# Reading the interface of a minibinder for TATA-box-binding protein

Target, TATA-box-binding protein: MASPLMGGGGGLSPIMRSDAGPPAGHMEGGTGGPSAETLRFVASIKLTNVVATVNLDCKPDLKSIALGARNAEYNPRRFPAVIMHIKEPKSAALIFSSGKMVVTGTRSETDSLQAAHKYTTIMKRLKCAANCTEFRVQNMTASCDIGFPIRLEGLVMDQPRFCSYEPELFPGLVYRMYNPKIVLLIFVSGRIIITGAKTRRDMDAALEKLHPILLEYRKMPAAPSSVPVKEGPMSAGGGGRGGVGKRKR

Starting binder, 93 residues: MSKKRAELFFEHLIEAAEYGIRKLKNSPERNSDETQELIAALQGVLRQAKRLHKNAGKVPDKRIKDLFFVAQLVLYQVDNEAKERIAFAGAFL

This is the structural model for those sequences.
């Protein structure tokens, strides 16, 4: 019995200007490719996780694997896979009875493949007819810092179909880019987490598009020599009250 | 999603968020702006997960997947155990 998967259209309207990138705001002359600052920003990406899958092309006996492996855990009441670790490349493998293996915890595609081969070798030593087949990077996640705070409410107001931002529930804005297909979590501080990429090239392309957009929403600090900011009377250090009556910002 | 699968999903999601918060609060960098942002994000995930867990069988699949996605993004910044724990929740989706 299969439930209908007609949960509404998956069609997304590309209201985002995919081909009409904003000009680089600091370039004299008003035209051209990405600015030096955009290129420097894109170069600052740091991979934080690579997730890959392997088809071991066998059906492992998970109980036997857990009994025979030194760094393996298996608690089927909590989780239906053997969890295995290696130290180099530091990573974890989730091994399912179907022969699917998920490798997580590496910070590069090269390390992910190396780890996948090492886990497969361990499985062979445990007398599984395992082969590392169909290795595939499923997701790359990275972080970077744009270097300035961002007016997230302005961004969501101007691009409501691409942005989800409810700061009372969650302090970051979720930006869903469609070309390339990338999802970003953007904090007021200018820190950004990027995911959904299967290649580094797609992450770079997304940031090249995003950087000029976010420059238009840069939050300028108060003048450096202006009067003191009022955060003192309303700060946590000054607010010893346990009640309500908070003022909005 | 069945009520039983949804309950297991939220149990693992809550455990992952709690782990992430604990790990970040005990980090040498706990007072940095970056670490505080991640803590606040996971606290948001945790509050939502606990609220939805009370009626797990009635939560729309879209809300479950959206919450999981945000949690995954943040937990991937923490450490390899956080990455494992969020994968446990994902197995029930």
């Amino acid at each position: 019995m299969a439930s209908p998967l007609m949960g509404g259209g998956g069609g997304l309207s590309p209201i985002m200007r995919s081909d009409a990138g904003p000009p680089a705001g600091h370039m004299e002359g008003g035209t051209g490719g990405p600015s030096a600052e955009t290129l420097r920003f894109v170069a600052s990406i740091k991979l934080t996780n690579v997730v890959a899958t392997v088809n071991l092309d066998c059906k492992p006996d998970l109980k036997s694997i857990a009994l025979g492996a030194r760094n393996a855990e298996y608690n089927p009441r909590r989780f239906p896979a053997v969890i295995m670790h290696i130290k180099e490349p530091k990573s974890a493998a989730l091994i399912f009875s179907s022969g699917k293996m998920v490798v997580t915890g590496t910070r590069s595609e090269t390390d992910s493949l190396q780890a996948a081969h090492k886990y497969t070798t361990i499985m062979k030593r445990l007398k599984c007819a395992a082969n590392c087949t169909e290795f595939r990077v499923q997701n790359m996640t990275a972080s970077c810092d744009i270097g300035f705070p961002i007016r997230l409410e302005g961004l969501v107001m101007d691009q409501p179909r691409f942005c989800s931002y409810e700061p009372e529930l969650f302090p970051g804005l979720v930006y869903r880019m469609y070309n390339p297909k990338i999802v970003l979590l953007i904090f007021v501080s200018g820190r950004i987490i990027i995911t959904g990429a299967k290649t580094r090239r797609d992450m770079d392309a997304a940031l090249e598009k995003l950087h000029p957009i976010l420059l238009e929403y840069r939050k300028m600090p108060a003048a450096p020599s202006s009067v003191p900011v009022k955060e003192g009377p309303m700060s946590a250090g000054g607010g010893g009250r346990g009640g309500v009556g908070k003022r909005k910002r | 999603m069945s009520k039983k699968r949804a309950e297991l999903f939220f149990e693992h999601l809550i455990e992952a968020a709690e782990y992430g918060i604990r790990k970040l609060k005990n980090s040498p960098e706990r007072n940095s702006d970056e670490t505080q942002e991640l803590i606040a994000a996971l606290q948001g995930v945790l509050r939502q997960a606990k609220r939805l867990h009370k009626n797990a069988g009635k939560v729309p699949d879209k809300r479950i997947k959206d919450l999981f996605f945000v949690a995954q993004l943040v937990l991937y910044q923490v450490d390899n155990e956080a990455k494992e724990r969020i994968a446990f929740a994902g197995a029930f989706l």

The site is a β-sheet surface of the target and the loops around it. Binder helix 3 lies across target L185, I193 and T195, while helix 2 meets target F170, F187 and R191. On the other side, helix 4 reaches target F79, I83 and H85, and helix 1 sits beside target R78.

Every structure and outcome here is computed, with no measured affinity behind it. Each mutant carries one replacement in the binder and is compared with the template, meaning the best design so far.

## Helices 1 and 4 at one end of the sheet

Would E84H leave the binder holding the target any differently from the template?

Result: Yes, it is predicted to bind far more weakly. In helix 4, E84 hydrogen-bonds to target H85 and rests against both that residue and target A92. With histidine here, the binder has no reliable modelled placement. The carboxylate may be a partner for H85 that a second imidazole ring cannot replace.

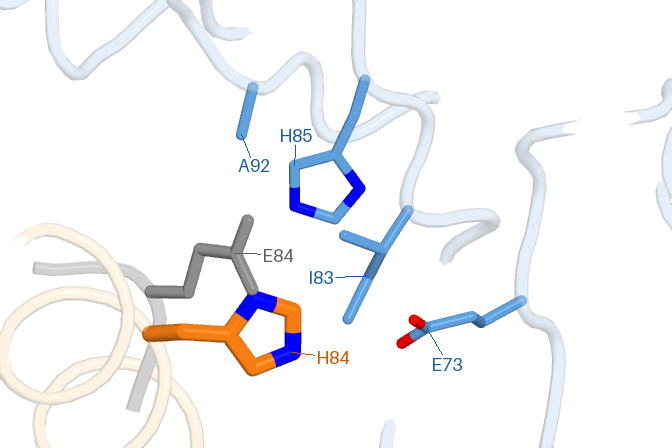
E84H beside target E73, I83, H85 and A92, with the old side chain gray, the new one orange and target residues blue. Throughout, dashed lines are the polar contacts of just the one model drawn; a bond that most other predictions lack is treated as absent in the text.

How does E15Y affect the thermodynamic favourability of binding?

Result: It goes down in the prediction. E15 in helix 1 forms a salt bridge with target R78, whereas tyrosine finds no lasting contact. Losing the charge pair is the likely cost, and the glutamate stays.

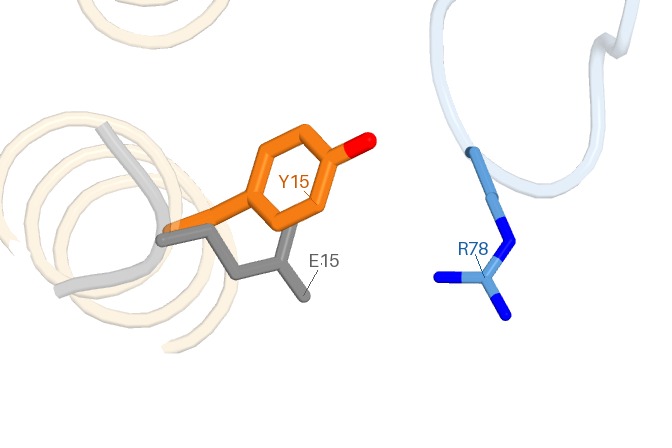
E15Y with target R78.

After F88K, how well does this binder bind?

Result: It is expected to bind better, and this mutant becomes the template. The helix 4 lysine lies against target F79 and I83, as the phenylalanine does. Elsewhere, binder F92 gains contact with target F79, and binder E84 meets target I83 while nearing the like charge of target E73. Lysine's flexible hydrocarbon stem may preserve the packing while letting its neighbours settle in.

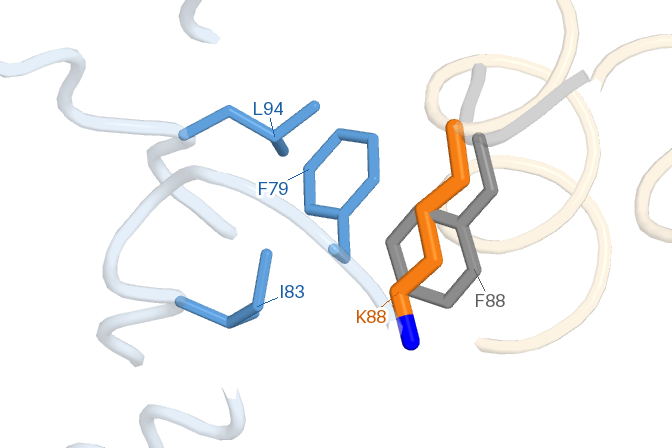
F88K with target F79, I83 and L94.

Is the N80Y mutant an improvement over the template?

Result: No, it is a predicted step backward. N80 in helix 4 sits against target G105. Tyrosine instead reaches target H85, K90 and S91, and binder E84 picks up contact with target A92. The ring may be too large for the spot beside the glycine, and the new contacts apparently do not compensate.

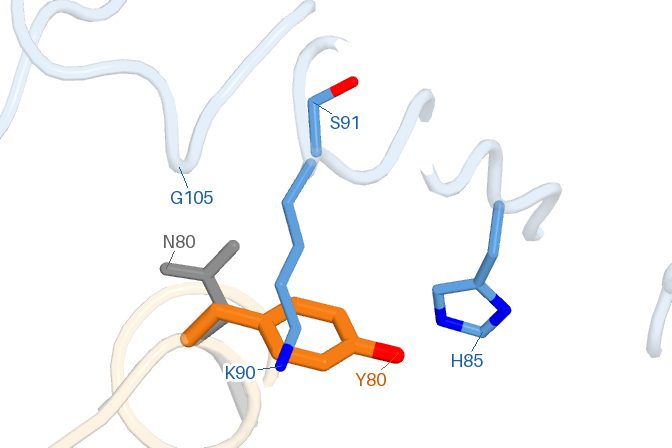
N80Y with target H85, K90, S91 and G105.

## Helices 2 and 3 across the sheet

Would E37V change how strongly the binder holds the target?

Result: Yes, modelled binding is far weaker. E37 in helix 2 lies against target F187, hydrogen-bonds to target S189 and forms a salt bridge with target R191. The valine mutant cannot be placed with confidence. A short, nonpolar side chain can make neither polar interaction, which probably accounts for the loss.

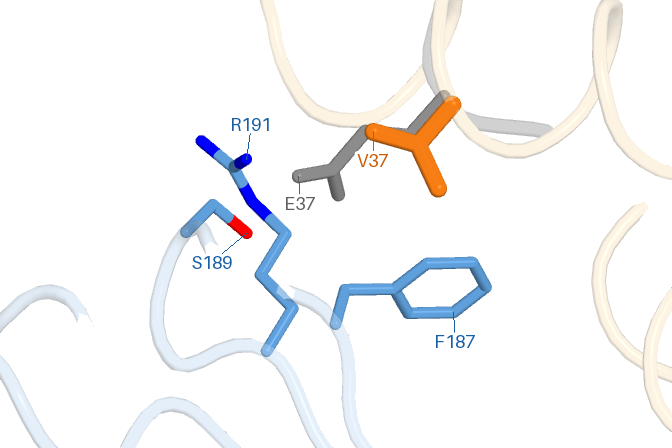
E37V laid onto the earlier design's pose, with target F187, S189 and R191.

What does K62R do to the favourability of binding?

Result: Computed favourability is essentially unaffected, so the template keeps its lysine. Neither positive side chain at this helix 3 position makes a persistent contact with the target. The binder shifts its position, without evident benefit or cost.

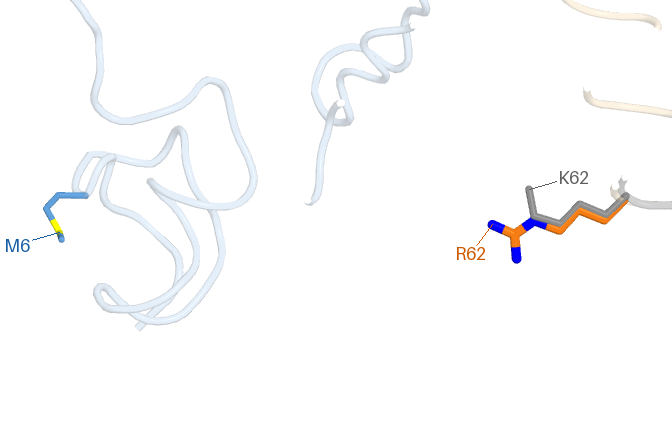
K62R with target M6.

How well does the binder bind once it carries L73Y?

Result: Far less well, according to the prediction. L73 in helix 3 nestles against target L185, I193 and T195. The mutant docks differently, its tyrosine touching target T53, F96, K100 and V102 and hydrogen-bonding to that lysine. This suggests that the original arrangement has no room for the ring.

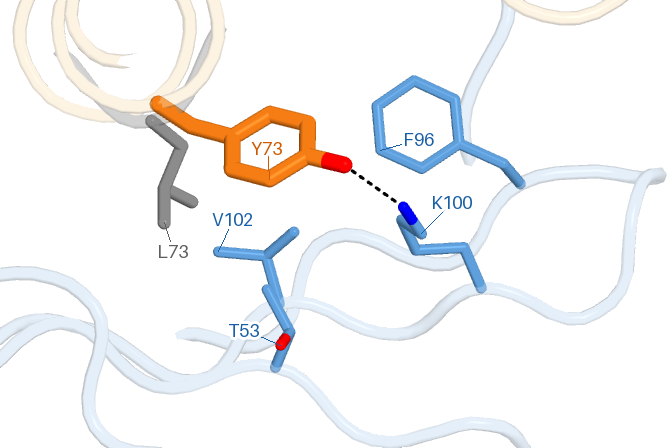
L73Y with the old binder laid onto the new pose, beside target T53, F96, K100 and V102.

Does Q77N improve on the template?

Result: No, it is a large step backward in predicted binding. Q77 in helix 3 hydrogen-bonds to target T48 and touches target T48 and I193. Asparagine keeps the I193 contact but bonds to target S143 instead. It offers the same amide on a chain one carbon shorter, so the reach to T48 seems to matter.

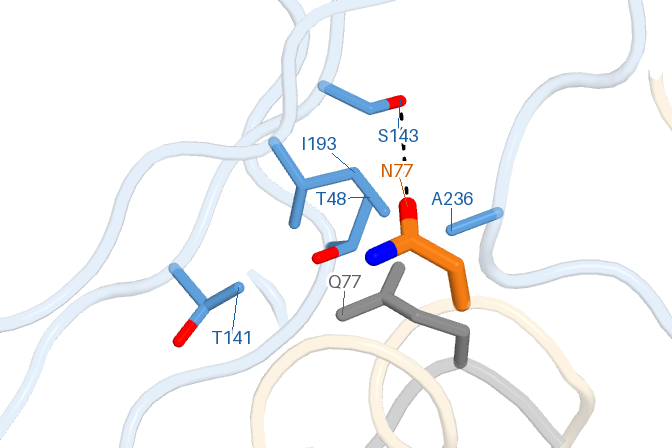
Q77N with target T48, T141, S143 and I193.

Would F69E make the binder bind any differently?

Result: Yes, it is predicted to bind far more strongly and becomes the template. F69 in helix 3 lies against target V183 and T195 in the starting design, but with K88 in place it only grazes target R176. Glutamate forms a salt bridge with that arginine. Binder D66 also gains packing against R176, while binder A41 loses contact with target P171. Exchanging an underused ring for a complementary charge plausibly explains the gain.

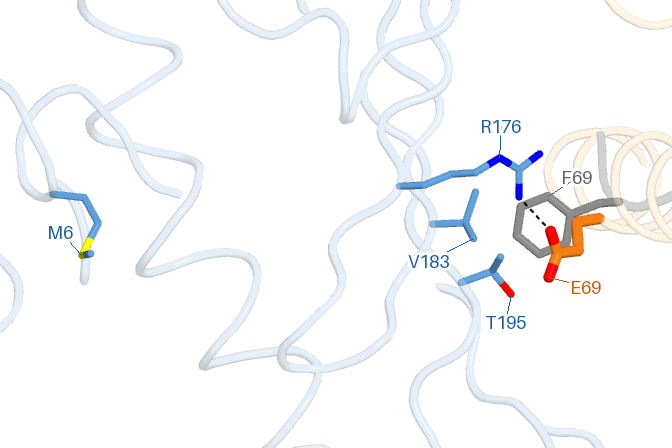
F69E with target R176, V183 and T195.

## Beside the target's loops

How does the favourability of binding respond to N80W?

Result: It drops sharply in the model. In this template, N80 touches target G105 and hydrogen-bonds to its backbone. Tryptophan gives up both interactions and leans on target H85 and K90. Binder K83 and F92 gain contacts with target G105 and P80, respectively, while binder R47 loses its hydrogen bond to the backbone of target L169. As with tyrosine, a bulky ring seems a poor substitute for the small amide.

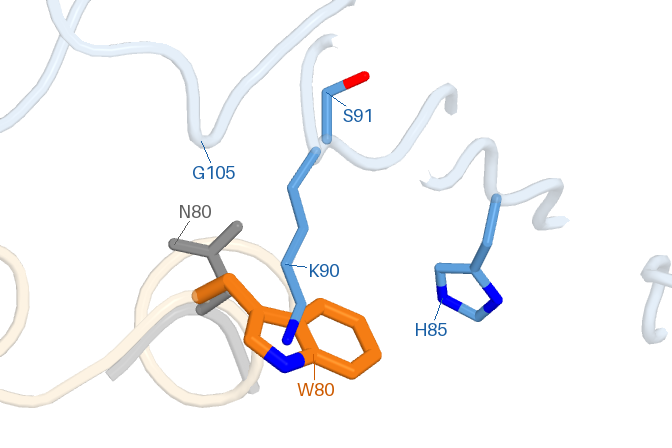
N80W with target H85, K90, S91 and G105.

After R47E, how well does this binder bind?

Result: It is expected to bind about as well as before, and the template is unchanged. R47 in helix 2 hydrogen-bonds to the backbone of target L169. Glutamate holds no consistent contact, though binder A41 regains target P171. The arginine's bond therefore appears dispensable.

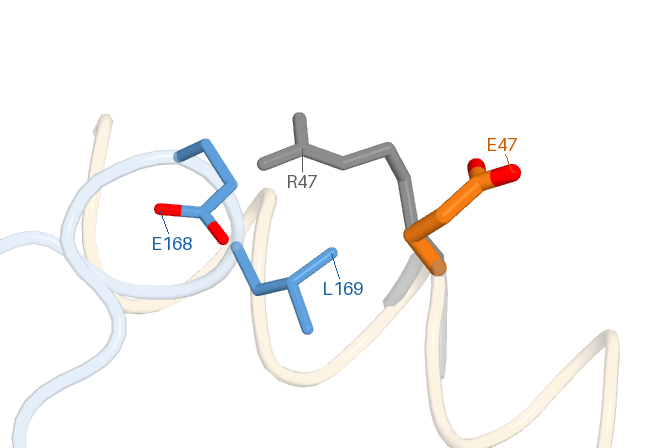
R47E with target E168 and L169.

Is the V45W mutant an improvement for binding the target?

Result: No, it is predicted to be on par and is not carried forward. V45 in helix 2 only brushes target F170, whereas tryptophan packs against it. Binder A41 and L73 gain contacts with target P171 and L184, respectively, and binder R47 loses its bond to target L169. The changes may offset one another, but the contacts do not settle this.

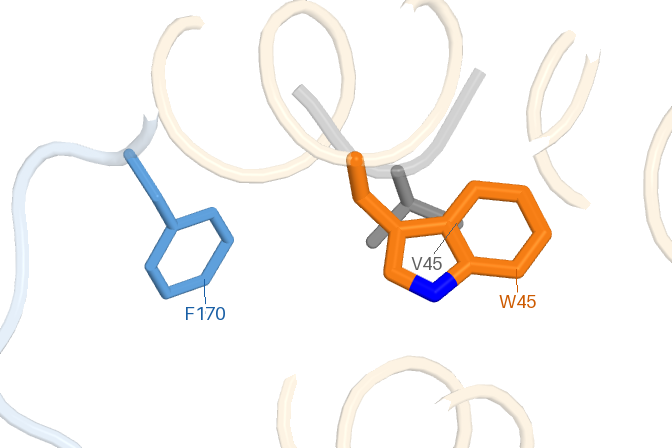
V45W with target F170.

## The target strand from R191 to T195

Would L73G alter how strongly the binder binds?

Result: Yes, computed binding is stronger, and this mutant becomes the template. Leucine presses against target L185, I193, I194 and T195, while glycine only skims target T141, L185, I193 and T195. Elsewhere, binder V45 settles against target F170, binder Q48 takes over from R47 in bonding to the backbone of target L169, and binder D66 adds a backbone hydrogen bond to target R176.

Glycine usually costs both packing and helix stability. One reading, which also fits L73Y, is that space is tight here and removing the side chain lets helices 2 and 3 seat more closely.

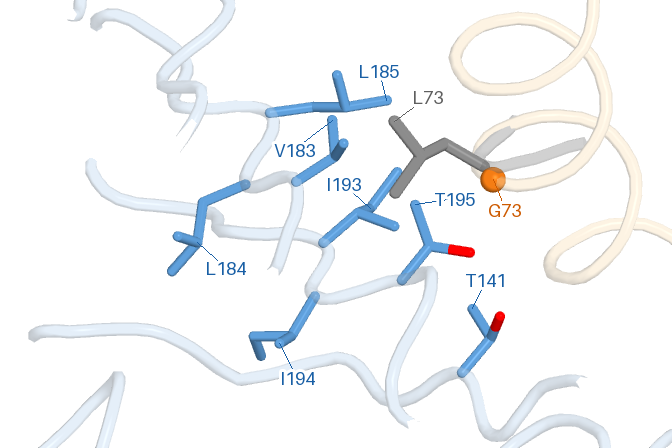
L73G with target T141, L185, I193, I194 and T195.

How is the favourability of binding affected by D33A?

Result: It stays about the same in the prediction, so D33 is kept. At this helix 2 position, aspartate and alanine each make only glancing contact with target R191. The negative charge probably contributes little, unlike that of binder E37, which pairs directly with the same arginine.

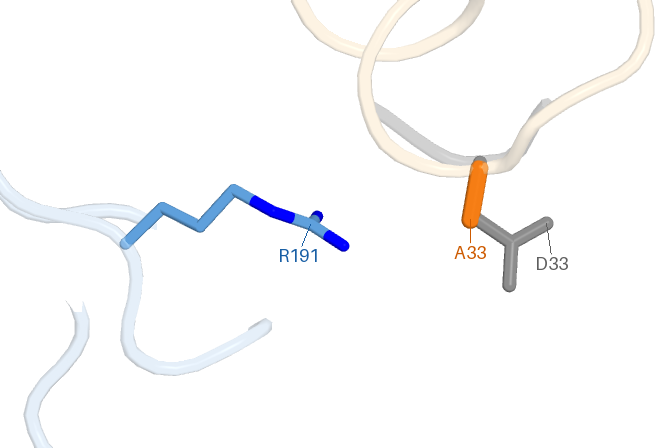
D33A with target R191.

## The whole interface

The best design overall carries F69E, L73G and F88K. It is predicted to bind far better than the starting binder, and its interface is modelled with confidence.

Final sequence: MSKKRAELFFEHLIEAAEYGIRKLKNSPERNSDETQELIAALQGVLRQAKRLHKNAGKVPDKRIKDLFEVAQGVLYQVDNEAKERIAKAGAFL

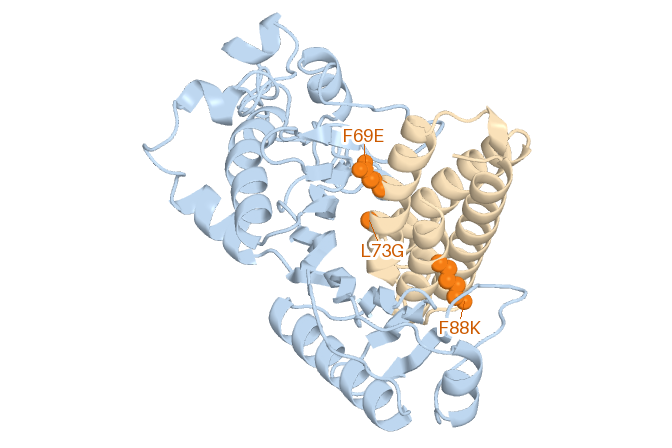
The final complex, with the target pale blue, the binder pale orange and the side chains that differ from the start as orange spheres.

What does this target want from a binder?

The predictions favour acidic side chains that reach the target's arginines: binder E15 at target R78, E37 at R191, and E69 alongside D66 at R176. They also favour well-fitted hydrogen-bonding groups: binder E84 at target H85, the longer amide of Q77 at target T48, and the compact N80 at target G105.

Binder position 73 does best with glycine among the residues tried, and position 88 does better with lysine than with phenylalanine. Binder A41, V70 and V74 provide nonpolar packing around target F170, and binder Y76 covers target N49, V51 and T141, though no mutant tests these positions.

The predictions argue against large aromatic rings at binder positions 73 and 80, shortening Q77, and giving up the glutamates at 15, 37 and 84. The replacements tried at 33, 45, 47 and 62 leave predicted binding about where it is.